Engineer: The target is adenylate kinase from an unclassified Lentisphaerota bacterium, possibly just one domain of it: MAIYVLLGPPGGGKGTLAKLLRERFGYLHISTGDILREEVRRETPLGRQVRDCMGRGALVPDELVGAVVAARLAEDEIRRRGCFLDGFPRTLVQARLFERLLAEAGLALDRVILMATDDVDRLIKRLTGRRVCGQCRAVCNLVYSPPRQPGRCDHCGGPLEQRGDDTEPTARERLRVYAEQTEPLVRFYEERGLLLRLDAAREGLELLSEVSLALGLS

The starting minibinder is: MTLKEELDYLVNNPPDPEDAPKAQLRIAKLLALLGMTEDEAEDYAEKMYKALLKDPKIKEKFTDEQIQSFKNQAPDMFEVFQADPELMKYF

The two are predicted to dock like this:
């Protein structure tokens, strides 16, 4: 059984990677939101606590989120199929908590996958290529999922707009901030020999090939 | 006010501290209703985080760690509502 954690900036290809790994290798892609939703739906004791917090508009404590994640990862389906976990941990504090909770459950991470790149300009091109329909809010990307007609939404024909925060200077700053905020988390897992870097600028077959080689999958 | 205008307002205008968790939950609902992607939801969470860090009233009531928790939970709540709209009835 393999448990992987996905790390990477917004727009850094985590969703694409998770989709490829699910389709090619049968791993479950599990987000923190999926786990929280399932616990609430099943009305477990932990799920009731989460529901009560959310229903009152209160913050869900990190300890409760961590306990819900660890309980899900201990289930037989996850043990049989393996998974990629997305959305937790996001901070060093959460990572230390997660390590403790996994150990208490008799589990351990196999790898922490960081979507990163030395080719920042390619990643910026992907981030700055996002467009959103002003009428129906459908999303496309001028590079990776371009509209059939320039400037027009494939869904409703409305005008495509770039969000103000998707400009190149803003996108560069977001990547810089992400790297600074995640450095302690990355160092924590690197020191444990768990960190695996994948090139966020790669896509499709190149990304699939890189991840398959790095994880020893076929 | 459209859903998009409400989203932009909430993200750029920190609420009174007592309402910060409710505002986070409302942002997550709006992102789901607007059909945003996971990456877009994380971008909006980052904007909210920056706005909260700049607001003296928020900083007086919450530690930086608590403010980061608001940021971290917004994408999770977005995914809950996106995957199962019926759960919105609880919130």
């Amino acid at each position: 059984m393999a448990i992987y954690v996905l790390l990477g900036p917004p727009g850094g290809g985590k969703g694409t990677l998770a989709k490829l790994l699910r389709e090619r290798f049968g791993y479950l892609h599990i987000s923190t939101g999926d786990i929280l939703r399932e616990e609430v739906r099943r009305e477990t004791p932990l799920g009731r606590q989460v529901r009560d917090c959310m229903g009152r508009g209160a913050l869900v404590p990190d300890e409760l989120v961590g306990a819900v994640v660890a309980a899900r990862l201990a289930e037989d389906e996850i043990r049989r199929r393996g998974c990629f976990l997305d959305g937790f941990p996001r901070t060093l504090v959460q990572a230390r908590l997660f390590e403790r909770l996994l150990a208490e459950a008799g589990l351990a991470l196999d790898r922490v996958i960081l979507m990163a790149t030395d080719d920042v300009d390619r990643l910026i091109k992907r981030l700055t290529g996002r467009r959103v329909c002003g009428q129906c809010r459908a999303v496309c990307n001028l590079v990776y999922s371009p509209p059939r007609q320039p400037g027009r939404c494939d869904h409703c024909g409305g005008p495509l707009e770039q969000r103000g925060d998707d400009t190149e200077p803003t996108a560069r700053e977001r990547l810089r901030v992400y790297a600074e905020q995640t450095e302690p988390l990355v160092r924590f897992y690197e020191e444990r020999g768990l960190l695996l870097r994948l090139d966020a600028a790669r896509e499709g077959l190149e990304l699939l090939s890189e991840v398959s080689l790095a994880l020893g999958l076929s | 006010m459209t859903l998009k205008e409400e989203l932009d307002y909430l993200v750029n205008n920190p609420p009174d501290p007592e309402d910060a968790p409710k505002a986070q939950l409302r942002i997550a609902k709006l992102l789901a209703l607007l059909g945003m992607t996971e990456d877009e939801a994380e971008d909006y969470a980052e904007k909210m985080y920056k706005a909260l860090l700049k607001d003296p009233k928020i900083k007086e009531k919450f530690t930086d760690e608590q403010i980061q928790s608001f940021k971290n939970q917004a994408p999770d709540m977005f995914e809950v509502f996106q995957a199962d709209p019926e759960l919105m009835k609880y919130f």

Analyst: All structures and binding effects here are computational predictions, with no experimental measurement behind them.

Engineer: What does E46Q+E79Y do to the binder?

Analyst: It is predicted to strengthen binding and becomes the running best. In binder helix 3, E46 only grazed target V177 and Q181, whereas Q46 rests against target P10. In helix 4, position 79 trades a hydrogen bond to target S31 for ring contact with target G33 and R37. A flat ring plausibly suits the exposed backbone at a glycine, but either mutation could be responsible.

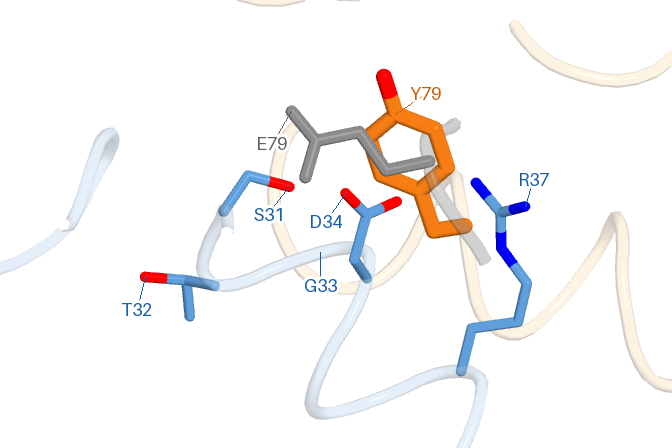
Binder mutation E79Y near target S31, G33 and R37, with the old side chain gray, the new one orange and target residues blue. Only one of the repeated predictions is pictured each time, with dashes for its possible hydrogen bonds; the text follows the consensus of the predictions, so the two can differ.

Engineer: With those carried forward, how does M77F fare?

Analyst: It underperforms in silico. Both side chains touch target M54 and V60 from helix 4, but binder V80 loses target V40, and binder D84 loses its salt bridge to target R51. The rigid ring may fit this hydrophobic patch less well than flexible methionine.

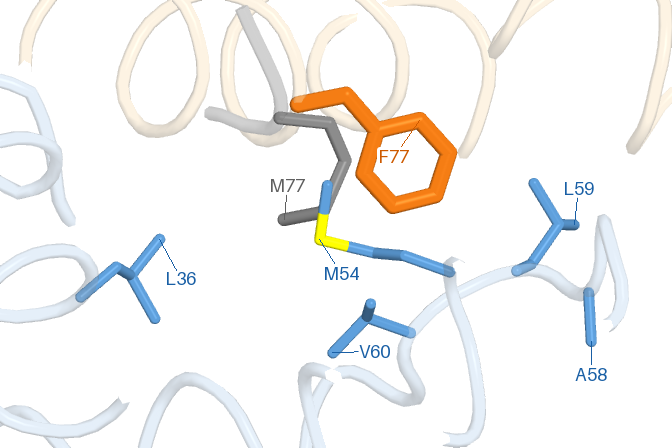
Binder mutation M77F with target M54 and V60.

Engineer: What about D43N+Y49K in helix 3?

Analyst: The calculation strongly disfavors it and cannot place the binder reliably. Binder D43 formed salt bridges with target R163 and R174, which neutral asparagine cannot do, and binder Y49 lay against target Q181. Losing either the charge or the ring could be costly.

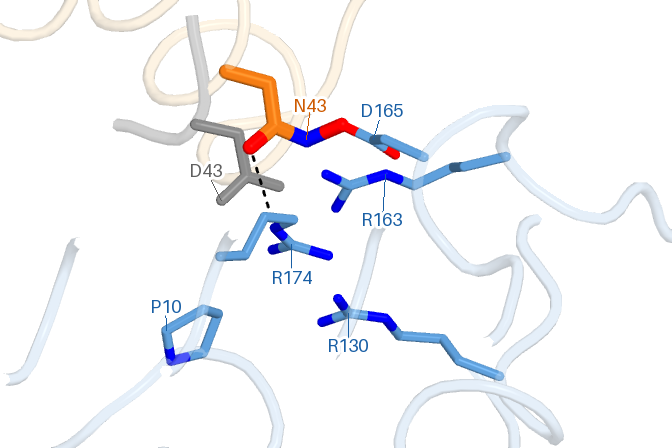
Binder mutation D43N with target R163, D165 and R174.

Engineer: And L25E+E42F?

Analyst: Predicted binding is much weaker, with no trustworthy arrangement of the complex. L25, in binder helix 2, touched target M54 and G57, while E42 in helix 3 paired with target K14 and R90. The variant puts charge at a nonpolar contact and removes it from a charged one, so both are plausible causes.

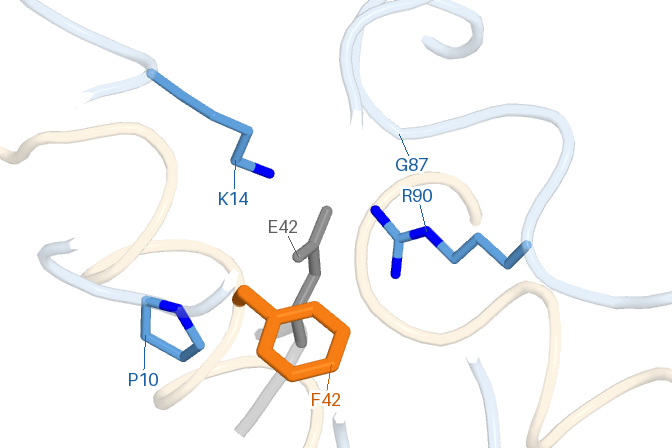
Binder mutation E42F with target P10, K14 and R90.

Engineer: How does L34Q+K47W compare?

Analyst: It is computed to be very unfavorable, and the binder's position becomes uncertain. L34 in binder helix 2 had no consistent contact with the target, and K47 in helix 3 only brushed target D165. Such sparse contacts don't explain the result.

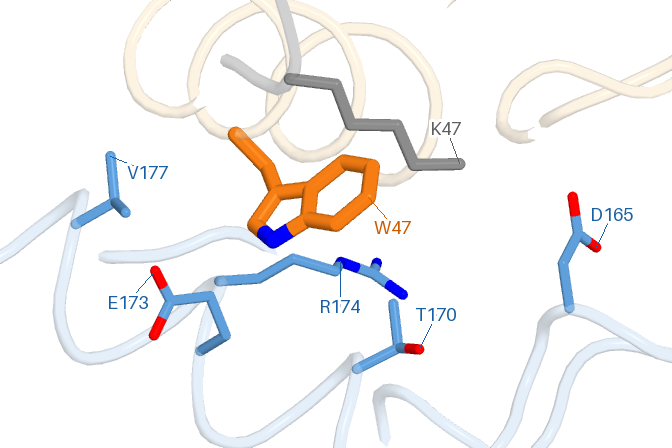
Binder mutation K47W with target D165, R174 and V177.

Engineer: What happens with G35W?

Analyst: This underperforms badly in silico, yielding no dependable complex. Binder G35 sits in the loop between helices 2 and 3, just skimming target R137. Glycine permits backbone angles that tryptophan resists, so the problem may lie in the binder's own turn.

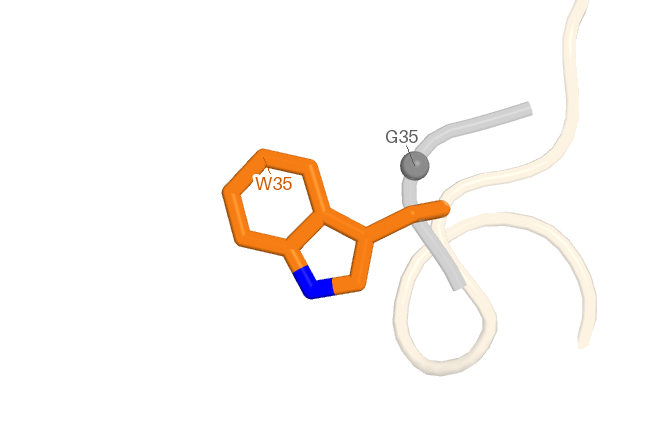
Binder mutation G35W, with no target residue near enough to be drawn.

Engineer: What does E40D+D84L give?

Analyst: Predicted binding is essentially unchanged, so the running best stays. In helix 3, binder D40 keeps the salt bridges that E40 made with target R137 and R163. In the loop after helix 4, position 84 exchanges a salt bridge to target R51 for nonpolar contact with it and target V40. Both may be tolerated, or their effects may cancel.

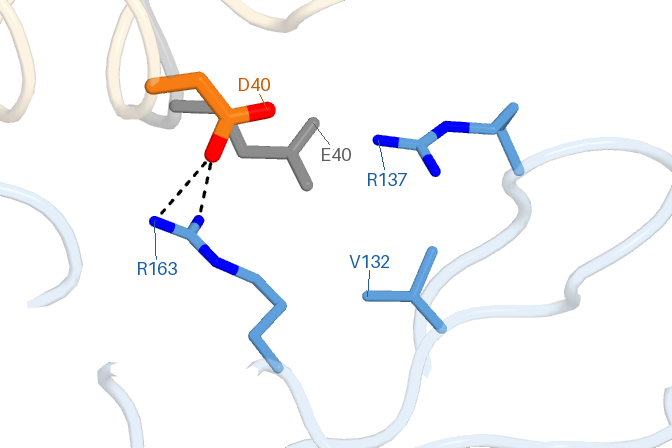
Binder mutation E40D with target R137 and R163.

Engineer: And E40K+A83R?

Analyst: That pair is disfavored by the calculation. Binder K40 loses the salt bridges to target R137 and R163, and R83 in helix 4 hardly reaches target R37, where alanine sat snugly. The binder also settles differently. Both mutations bring positive charge toward arginines, so repulsion is a reasonable inference.

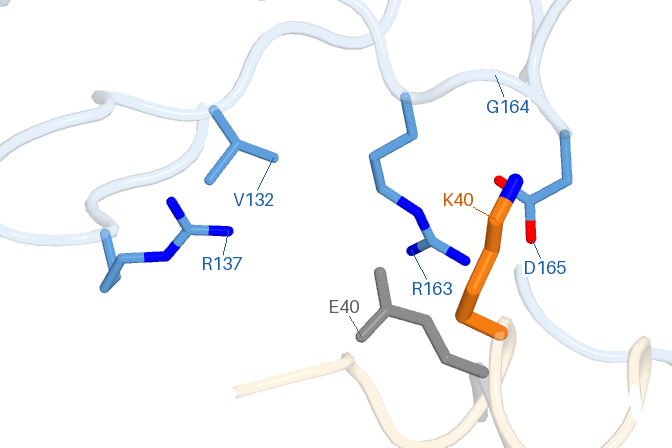
Binder mutation E40K with target R137, R163 and D165.

Engineer: What about K22Y+L25I in helix 2?

Analyst: It is predicted to weaken binding greatly, leaving the docking unresolved. Binder K22 and L25 both touched target G57, and L25 also met target M54. A bulky ring or a side chain branched near the backbone might fit poorly here, but the two cannot be separated.

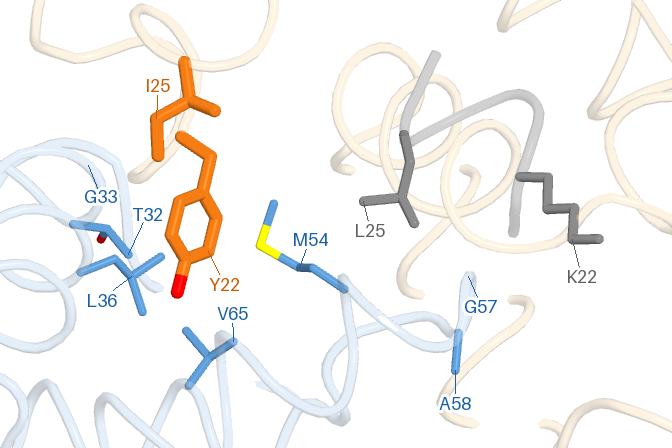
Binder mutations L25I and K22Y, laid onto the earlier design's pose, near target M54 and G57.

Engineer: How does D76Y fare?

Analyst: It is strongly favored by the calculation and becomes the running best. In helix 4, binder D76 touched target T32 and L36 and formed a salt bridge with target R90. Tyrosine gives up that bridge, keeps the other contacts, reaches target V60 and V65, and hydrogen bonds to target Q94. The site seems to suit a large ring that covers hydrophobic surface and offers a polar tip. Elsewhere, binder E38 and Q82 engage target R37, while helix 2 loses contacts with target G57 and A58.

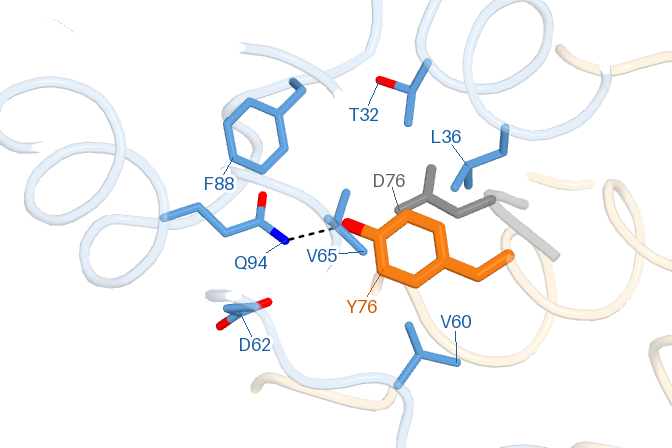
Binder mutation D76Y with target T32, L36, V60, V65 and Q94.

Engineer: Building on Y76, what does E40Q+Q82L do?

Analyst: It falls far short of the running best in silico. Binder Q40 lacks the salt bridge to target R137, and L82 in helix 4 still touches target R37 but cannot hydrogen bond to it. Each removes a polar interaction with an arginine, and either loss may matter.

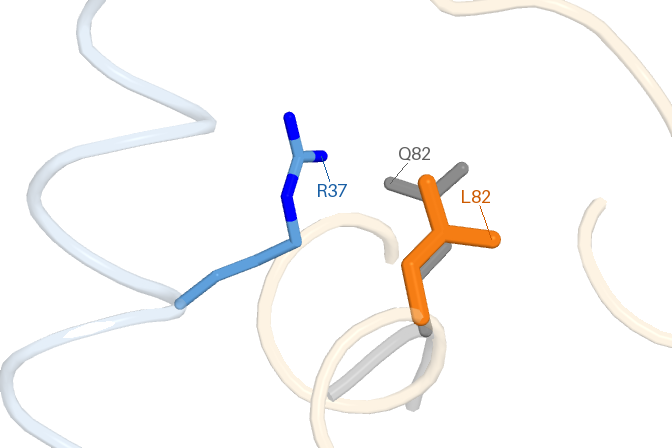
Binder mutation Q82L with target R37.

Engineer: And F81L+Q82R?

Analyst: The calculation heavily disfavors it. Binder F81 lay against target M54 and Q82 hydrogen bonded to target R37, but neither replacement keeps a lasting contact. Leucine may be too short, and arginine may be repelled by the target's arginine.

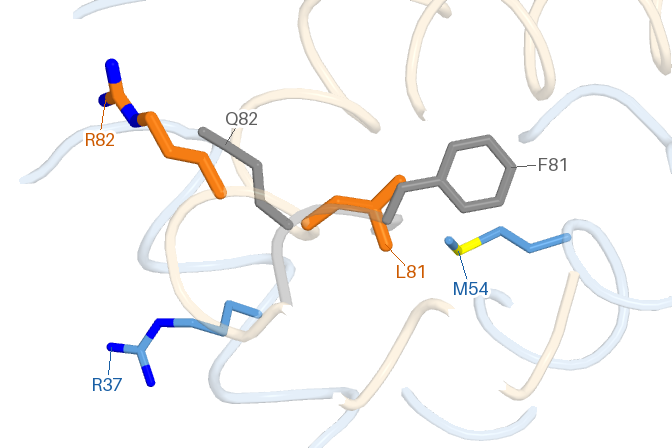
Binder mutations Q82R and F81L with target R37 and M54.

Engineer: What comes of S69E+M77F?

Analyst: Binding is predicted to weaken sharply, and no credible complex emerges. In helix 4, binder S69 lightly touched target L59, and M77 rested on target M54. M77F was already unfavorable alone in an earlier design, so it may contribute, but this pair cannot show how much.

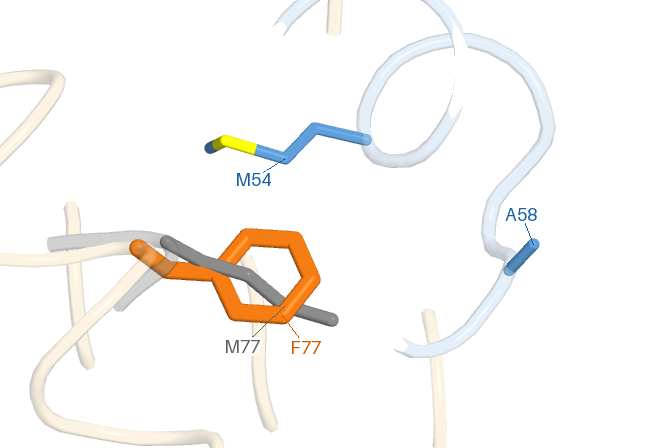
Binder mutation M77F with target M54 and A58.

Engineer: How about M77P+Q82E?

Analyst: This is computed to be highly unfavorable, with the binder's placement in doubt. Proline could distort helix 4 where methionine met target M54. Glutamate at binder position 82 could in principle pair with target R37, as glutamine did through a hydrogen bond, but its own effect is unknown.

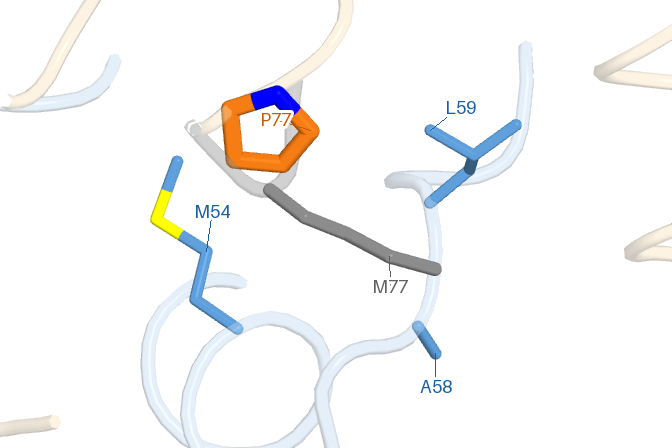
Binder mutation M77P with target M54, A58 and L59.

Engineer: What does N72F+Y79L do in helix 4?

Analyst: It underperforms by a wide margin in silico. Binder F72 leans on target R90 and T91, which asparagine only grazed. Binder L79 keeps target G33 and touches target R37, but loses tyrosine's contact with target L36. A ring may be unwelcome at the polar site, or missed at 79. Added contact evidently guarantees nothing.

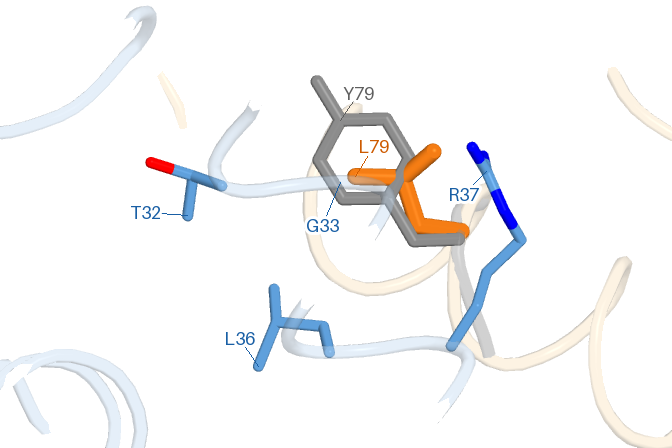
Binder mutation Y79L with target G33, L36 and R37.

Engineer: And E38F+K71Q?

Analyst: The calculation disfavors it strongly. In helix 3, binder E38 had a hydrogen bond to target S31 and a salt bridge to target R37, while phenylalanine finds no stable partner. In helix 4, Q71 loses the hydrogen bond that binder K71 made to the backbone of target Q181. Either loss could account for the decline.

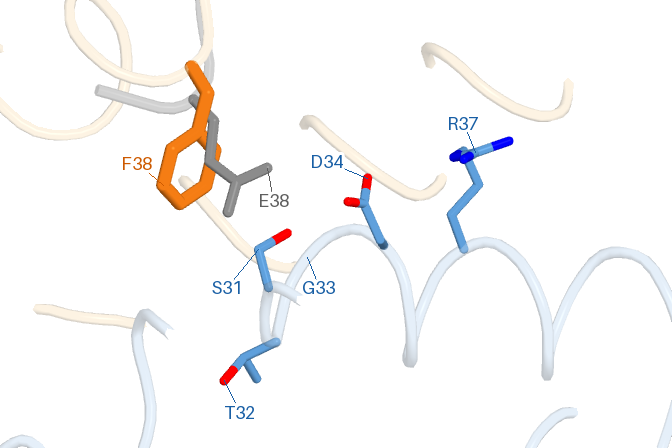
Binder mutation E38F with target S31, D34 and R37.

Engineer: What about S69E by itself?

Analyst: It is predicted to weaken binding. Where binder S69 just brushed target L59, glutamate brings negative charge near target D62, suggesting repulsion. The decline is smaller than with M77F added, so both probably contributed to that pair's result.

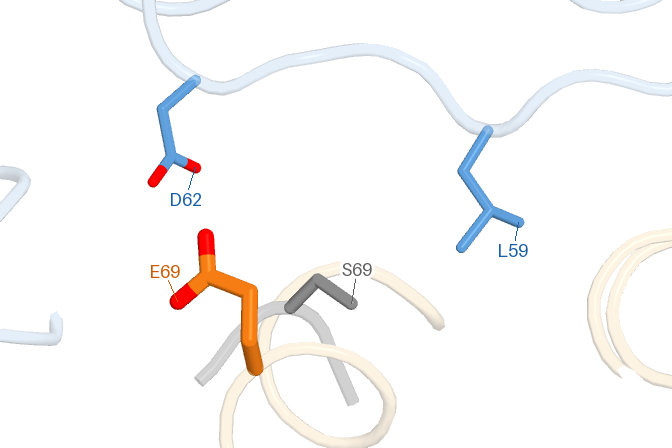
Binder mutation S69E with target L59 and D62.

Engineer: How does E38D+K50V in helix 3 fare?

Analyst: It outperforms the running best in silico and replaces it. Binder D38 loses the hydrogen bond to target S31 but keeps the salt bridge to target R37, still near the acidic target D34. Binder V50 retains contact with target V177 without lysine's positive charge beside target R176, and binder Y49 now touches target V177 too. Relieved repulsion is a plausible explanation, though neither mutation appears alone.

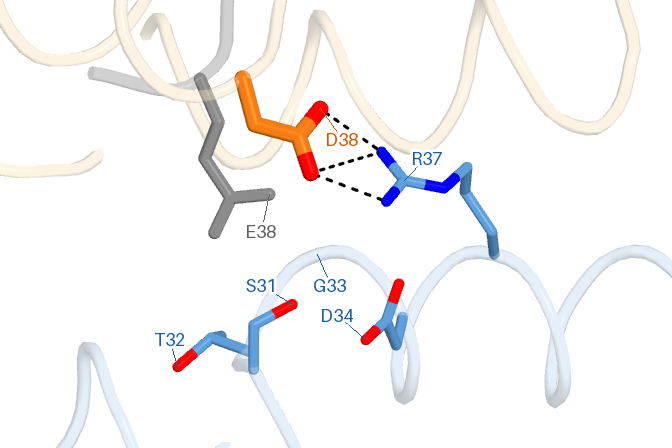
Binder mutation E38D with target S31, D34 and R37.

Engineer: Which design is best overall?

Analyst: That variant, which carries E38D+E46Q+K50V+D76Y+E79Y. It far outperforms the starting design in silico, with a confidently predicted interface. Its sequence is: MTLKEELDYLVNNPPDPEDAPKAQLRIAKLLALLGMTDDEAEDYAQKMYVALLKDPKIKEKFTDEQIQSFKNQAPYMFYVFQADPELMKYF

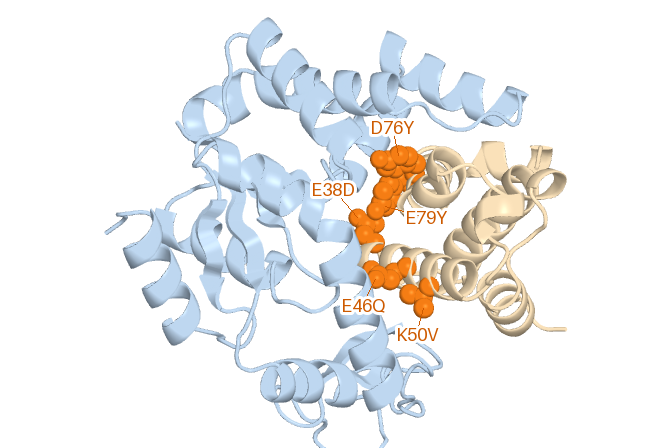
The whole final complex, with the target pale blue, the binder pale orange and side chains that differ from the start as orange spheres.

Engineer: What does this target want from a binder?

Analyst: The predictions favor a hydrophobic face on helix 4 and an acidic stretch on helix 3. The clearest evidence is for tyrosine at binder position 76, covering target T32, L36 and V65 and hydrogen bonding to target Q94. Methionine is preferred over phenylalanine at binder position 77, against target M54. Paired mutations give softer support for binder Y79 over target G33 and L36, F81 against target M54, and Q82 hydrogen bonding to target R37.

On helix 3, the favored design presents acids to the target's arginines: binder D38 to R37, E40 to R137, E42 to R90, and D43 to R130 and R163. Farther along, uncharged binder Y49 and V50 meet target V177. This evidence also comes from pairs.

The predictions argue against removing those acids, placing positive charge beside target arginines, or adding an acid at binder position 69 near target D62. They also disfavor tryptophan at the binder's loop glycine 35 and, less certainly, proline within helix 4 or changes around binder L25.